The target was a SufE family protein from Micrococcales.

Target sequence: MSTPPPADVALPSALAELAEDFLALPAAQRLEMLVEMGASVEDVPERYTSDLTTMERVVECQSPVYVAVEVEDQSPHTVTLHVVAPQEAPTTRGFAGVLSEGLAGCTAEQVLALPHDLPTRLGLHDLVSPLRTAGMASMQGRVQRQVLERLEALGVAPAREHRSSDGGTDAGTGADADAERA

Starting minibinder sequence: MEEEELKRAFRRFRERAERFLRRRGFGGDVEEIFENLREKFSELVGGEEEAEEEIEEQLEKLREFLEKQPLPSFGEFLYYYLATAARRYIERRR

This is the structural model for those sequences.
Amino acid sequence: MSTPPPADVALPSALAELAEDFLALPAAQRLEMLVEMGASVEDVPERYTSDLTTMERVVECQSPVYVAVEVEDQSPHTVTLHVVAPQEAPTTRGFAGVLSEGLAGCTAEQVLALPHDLPTRLGLHDLVSPLRTAGMASMQGRVQRQVLERLEALGVAPAREHRSSDGGTDAGTGADADAERA
Amino acid sequence: MEEEELKRAFRRFRERAERFLRRRGFGGDVEEIFENLREKFSELVGGEEEAEEEIEEQLEKLREFLEKQPLPSFGEFLYYYLATAARRYIERRR
């Protein structure tokens, strides 16, 4: 239960639609939807899947999750996200799918502005363990950091550096160890 | 622009449901149901109130189809996914 998100932190259109879809389902069906969203990470280009050194390992996750962000050089700096996540971690893989679909077409500014309570906005907070929630936050944080680094490499100042309103967790909880290690 | 939003929302749910089904190997058997739902939803948005009953009939056909499939957990999820979407927009219409 915690501080409600600020009213001025809006989700990008596709992600807002996903959140609406999750919330419309009974709680048990939300987990099924999350698992099915994992199919969205199957479209990763071969240039990444054939050489994972081209991606960044999300070291905060127990599962081997890798992310790579592409940011267009020209305004509005549209972002493409690629995530590799294992089949053995279906809720982690599902959340990667939510990000992959929910951020499609987003600008770098929109990605940097993402709230840190996204699992709560999807109605997942009470359905997944705190460890899995922390892993989701770490994955999102790594994506946002890569976007920021790409903007800096382009010489573009982020429109505002407040990608969080300081109401959320600012350090990824490093406890993403899961007793379900395979 | 409630009418435009309703059309987009239903298309979104339908397309995602079709993707889930194709991934699980269900192809053309449900396409007619989806086309009928799309048609009747468009009629409902256009003011044809009788379309609500026809939407419910198509949802029932979908439920009956999914109950006979070898994947009952997935079938139940998909039914709830589509039925919730359709009924929510029917309720907003009322």

Every structure and every effect on binding described here was predicted by a model, and none was measured.

## Round 1: Y81E/T84E

Y81E/T84E changed two residues in binder helix 4, where Y81 had rested against target L25 and M33, and T84 against target A24. The variant's predicted affinity was far lower than that of the starting design, which was retained. The model could not place the variant with confidence. Two carboxylates probably suited this nonpolar patch poorly, though their effects were not separated.

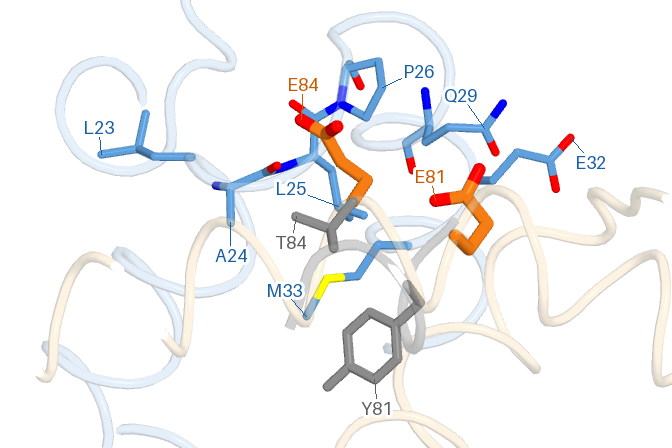
Y81E/T84E laid onto the starting pose near target A24, L25 and M33, with old side chains gray, new ones orange and target residues blue. In every panel, a dashed line is a polar contact in that particular model; a bond that most other predictions lack is treated as absent in the text.

## Round 2: R14L

Binder R14, in helix 1, had no lasting contact with the target. When R14L was introduced, the modelled complex was tighter, and the variant became the best design so far. L14 also stayed clear of the target, but binder R16 gained packing against target L18 and M37, and binder F20 against M37. Binder R12 lost its salt bridges to target E20 and D21. The benefit was presumably indirect, perhaps arising from how helix 1 settled against the target.

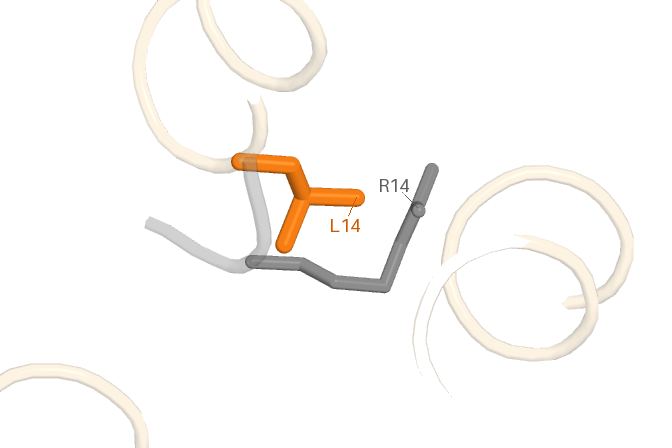
R14L, with no target residue close enough to be drawn.

## Round 3: Y81A

Y81A removed a binder ring that now lay against target D21, L25 and M33 and hydrogen-bonded to D21. The edit reduced predicted affinity and was dropped. A81 only grazed L25, and the binder shifted, regaining the R12 salt bridges but losing the contacts of its R16 and F20 with target M37. Alanine was probably too small to cover the patch.

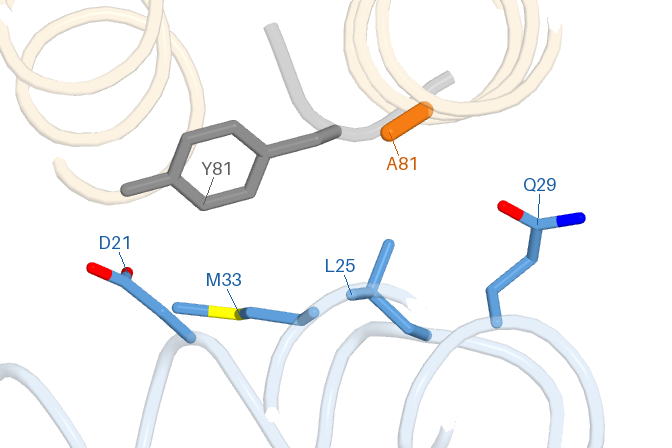
Y81A with target D21, L25, Q29 and M33.

## Round 4: R11E

R11E reversed the charge of a residue in binder helix 1 that had no regular partner on the target. The resulting complex was predicted to be looser than with the best design so far, and the edit was set aside. E11 found no partner either, while binder R16 lost target M37 and binder R23 lost its salt bridge to target E42. Added negative charge may have been unfavorable near so acidic a surface, even without direct contact.

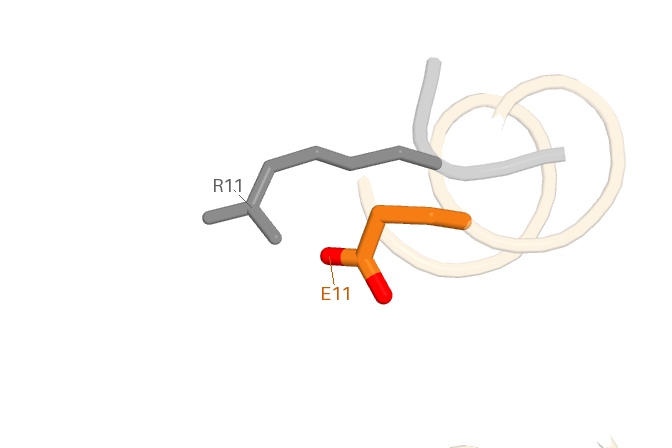
R11E, with no target residue near enough to appear.

## Round 5: Y81F

Y81F deleted the hydroxyl through which binder Y81 bonded to target D21, sparing the ring that touched target L25 and M33. The model indicated a weaker interface, so tyrosine stayed. F81 still met L25 and M33 but no longer D21, and several helix 1 contacts lapsed, including that of binder F20 with target M37. The hydroxyl seemed to help position the binder in this pose.

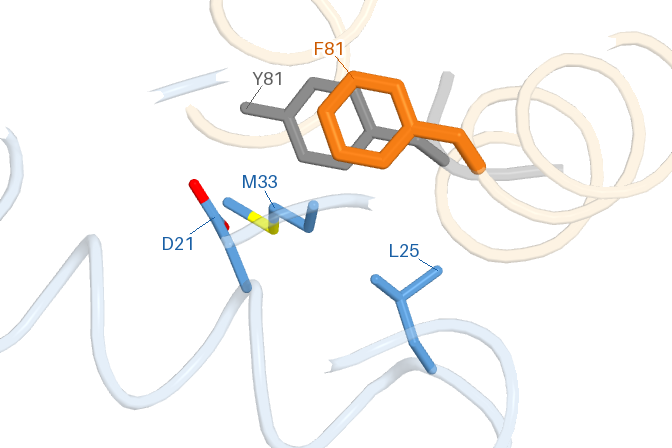
Y81F beside target D21, L25 and M33.

## Round 6: F20Y

F20Y added a hydroxyl to a ring in binder helix 1 that sat against target E36 and M37. Computed affinity was lower than for the best design so far, and the edit was not kept. Y20 held on to E36 but lost M37, and salt bridges from binder R23 to target E42 and binder R92 to target E20 disappeared. A polar tip was plausibly a poorer neighbor for methionine than the plain ring.

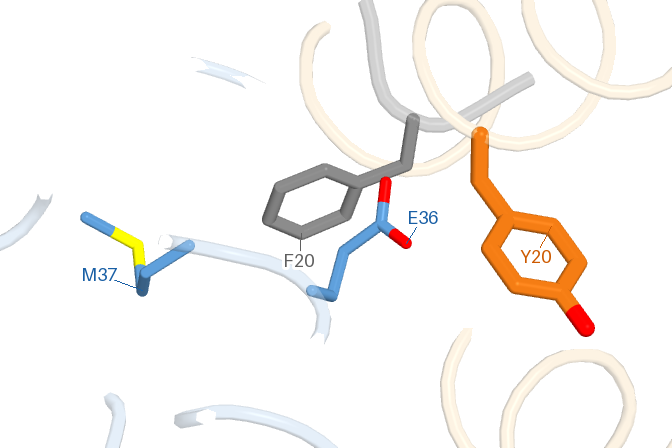
F20Y beside target E36 and M37.

## Round 7: F20D/R88H

Binder F20 had covered target E36 and M37, while binder R88, in helix 4, had formed salt bridges with target E20 and D21. When F20D/R88H was introduced, the predicted complex was much weaker, and both edits were discarded. No reliable pose emerged. Aspartate would bring negative charge close to E36, and a short, mostly neutral histidine would struggle to replace arginine's ion pairs. Either or both could have been responsible.

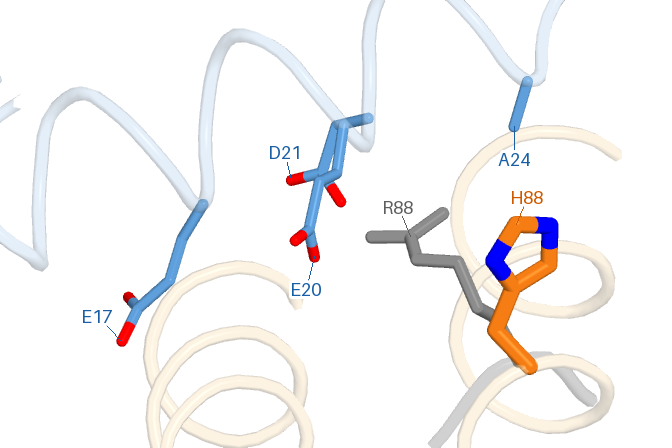
R88H laid onto the earlier design's pose, with target E17, E20, D21 and A24.

## Round 8: F74P/R88L

F74P/R88L altered binder helix 4, where F74 had leaned on target E36 and R88 had paired with target E20 and D21. The edits sharply reduced predicted affinity and were dropped. The binder's placement became uncertain. Proline removed an aromatic surface and may have disturbed the helix, while leucine could form no salt bridge, but the share of each remained unknown.

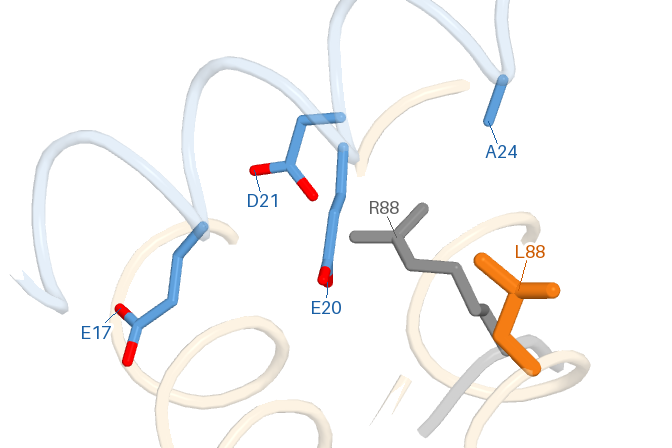
R88L superimposed on the earlier design's pose, near target E17, E20, D21 and A24.

## Round 9: R16P

R16P replaced an arginine in binder helix 1 that had lain against target L18, M37 and E101 and formed salt bridges with target D21 and E101. The complex was expected to be far looser than with the best design so far, and arginine was retained. The model found no dependable arrangement. Proline lacked both the reach and the charge for those contacts, and without a backbone amide hydrogen it probably disrupted the helix too.

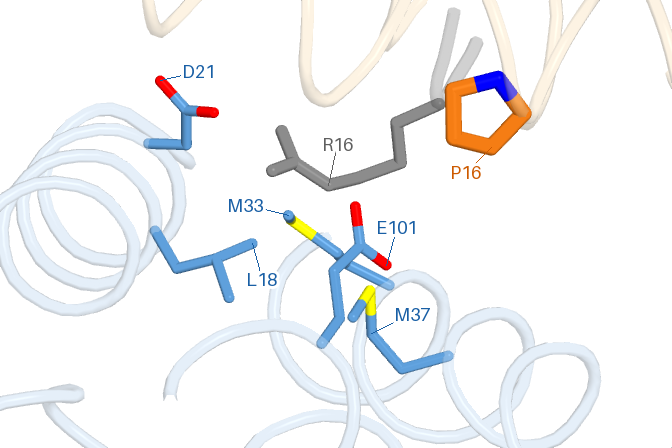
R16P laid onto the earlier design's pose, among target L18, D21, M33, M37 and E101.

## Round 10: F77Y/Y89K

F77Y/Y89K changed binder helix 4, where F77 had rested on target E32, M33 and E36, and Y89 had brushed target E17 and D21. According to the model, the pair weakened the interface, and neither edit was kept. Y77 retained E32 and M33 but traded E36 for target Q29, while K89 made a salt bridge to D21. The altered ring packing may have cost more than the new ion pair returned, although neither edit was tested alone.

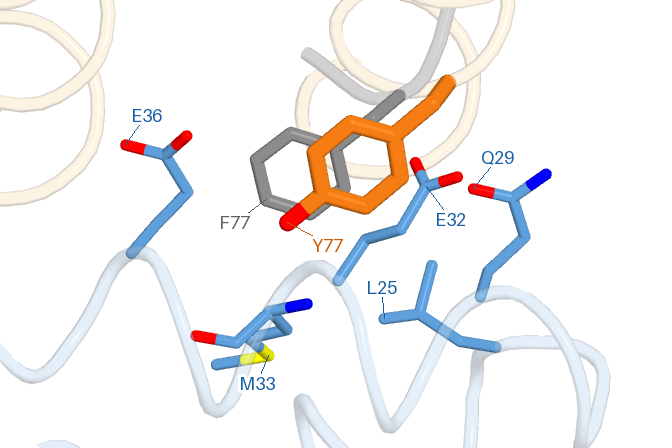
F77Y with target Q29, E32, M33 and E36.

## Round 11: P70G/Y80E

P70G/Y80E replaced a binder loop proline that had no persistent target contact and a helix 4 tyrosine that had touched target P26 and Q29. Predicted affinity was far higher than with R14L alone, and both edits joined it in the best design so far.

G70 remained out of steady contact, and E80 touched only Q29. The pose shifted: binder R12 recovered its salt bridges to target E20 and D21, and binder T84 reached target L25, while binder Y81 and R88 gave up contacts with D21. A more flexible loop, the removal of a bulky ring, or both may have let the helices seat better.

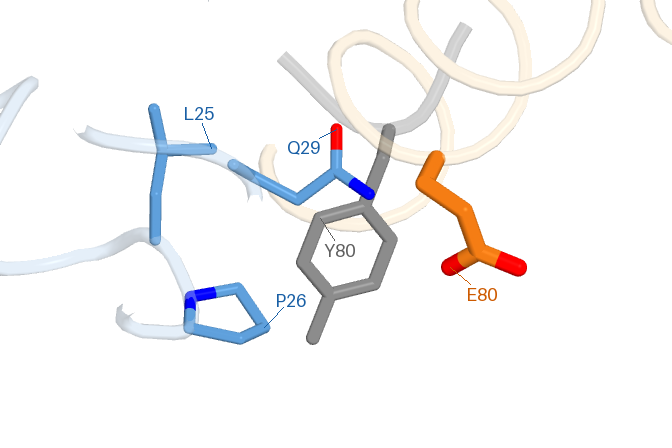
Y80E beside target L25, P26 and Q29.

## Round 12: Y81E

In the shifted pose, binder Y81 lay against target L25 and M33. When Y81E was introduced by itself, the modelled complex was far weaker, and the edit was rejected. No trustworthy pose remained. Together with the alanine and phenylalanine variants, this suggested that the site favored a complete tyrosine and was especially intolerant of negative charge against its nonpolar side chains.

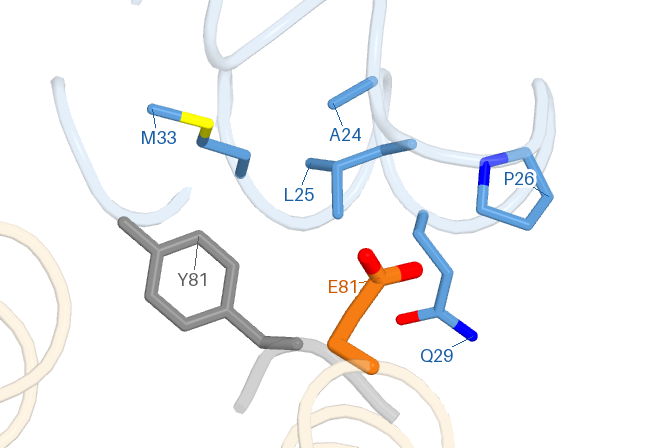
Y81E overlaid on the earlier design's pose, near target A24, L25, P26, Q29 and M33.

## Round 13: R16H/R23M

R16H/R23M removed two arginines from binder helix 1. R16 had contacted target M33 and M37 and paired with target E101. R23 had rested on target A39, hydrogen-bonded to its backbone and paired with target E42. The edits greatly reduced computed affinity and were not carried forward. The model could not settle on a binding mode, plausibly because both salt bridges had been forfeited, though neither edit could be singled out.

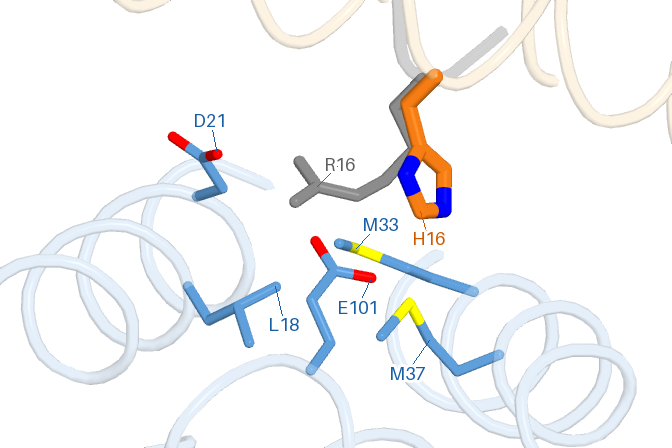
R16H laid onto the earlier design's pose, with target L18, D21, M33, M37 and E101.

## Round 14: R23Y/Y81W

R23Y/Y81W changed the binder arginine that engaged target A39 and E42 and the tyrosine that covered target L25 and M33. The complex was predicted to be much looser than with the best design so far, and both edits were dropped. Y23 made no lasting contact, W81 kept L25 but lost M33, and binder T84 parted from L25. The missing polar contacts, an awkward fit of the larger indole, or both probably accounted for the decline.

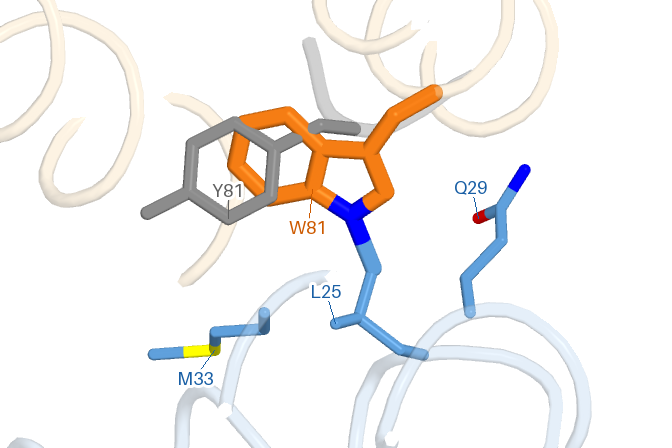
Y81W beside target L25, Q29 and M33.

## Round 15: R12Y

R12Y replaced an arginine in binder helix 1 that had leaned on target E17 and formed salt bridges with target E20 and D21. The model indicated a greatly weakened interface, and R12 stayed. The variant could not be positioned reliably. A neutral ring was probably a poor substitute for a flexible, positively charged side chain among these carboxylates.

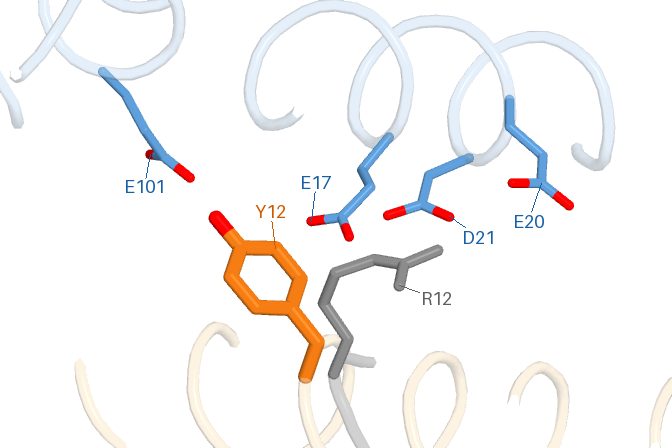
R12Y superimposed on the earlier design's pose, near target E17, E20, D21 and E101.

## The final design and what the predictions favored

The best design overall carried R14L/P70G/Y80E. It had a confidently modelled interface and was predicted to bind far better than the starting design.

Final sequence: MEEEELKRAFRRFLERAERFLRRRGFGGDVEEIFENLREKFSELVGGEEEAEEEIEEQLEKLREFLEKQGLPSFGEFLYEYLATAARRYIERRR

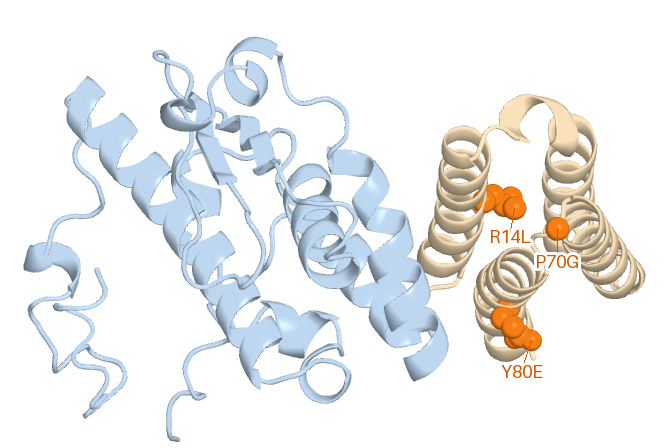
The whole final complex, with the target pale blue, the binder pale orange and the side chains changed by R14L/P70G/Y80E as orange spheres.

The predictions favored a binder that met the target's acidic residues with arginines along helix 1. Binder R12 paired with target E20 and D21, binder R16 and R19 with target E101, binder R23 with target E42, and binder R24 with target E36. R12 and R16 had support from single edits, although proline at 16 tested the backbone as well. R23 was changed only alongside other edits, and R19 and R24 were never varied.

The target's nonpolar surface was best matched by aromatic rings. Tyrosine at binder position 81, against target L25 and M33, outperformed alanine, phenylalanine and glutamate. Phenylalanine at binder position 20, against target E36 and M37, outperformed tyrosine. Binder F74 and F77 extended this packing across target E32, M33 and E36, though neither was tested alone.

The predictions argued against acidic replacements at binder positions 11 and 81, proline within helix 1, and removal of the interfacial arginines. They favored keeping the central arginines and rings while adjusting positions outside the interface or at its edge, with leucine at binder position 14 and the combination of glycine at 70 and glutamate at 80.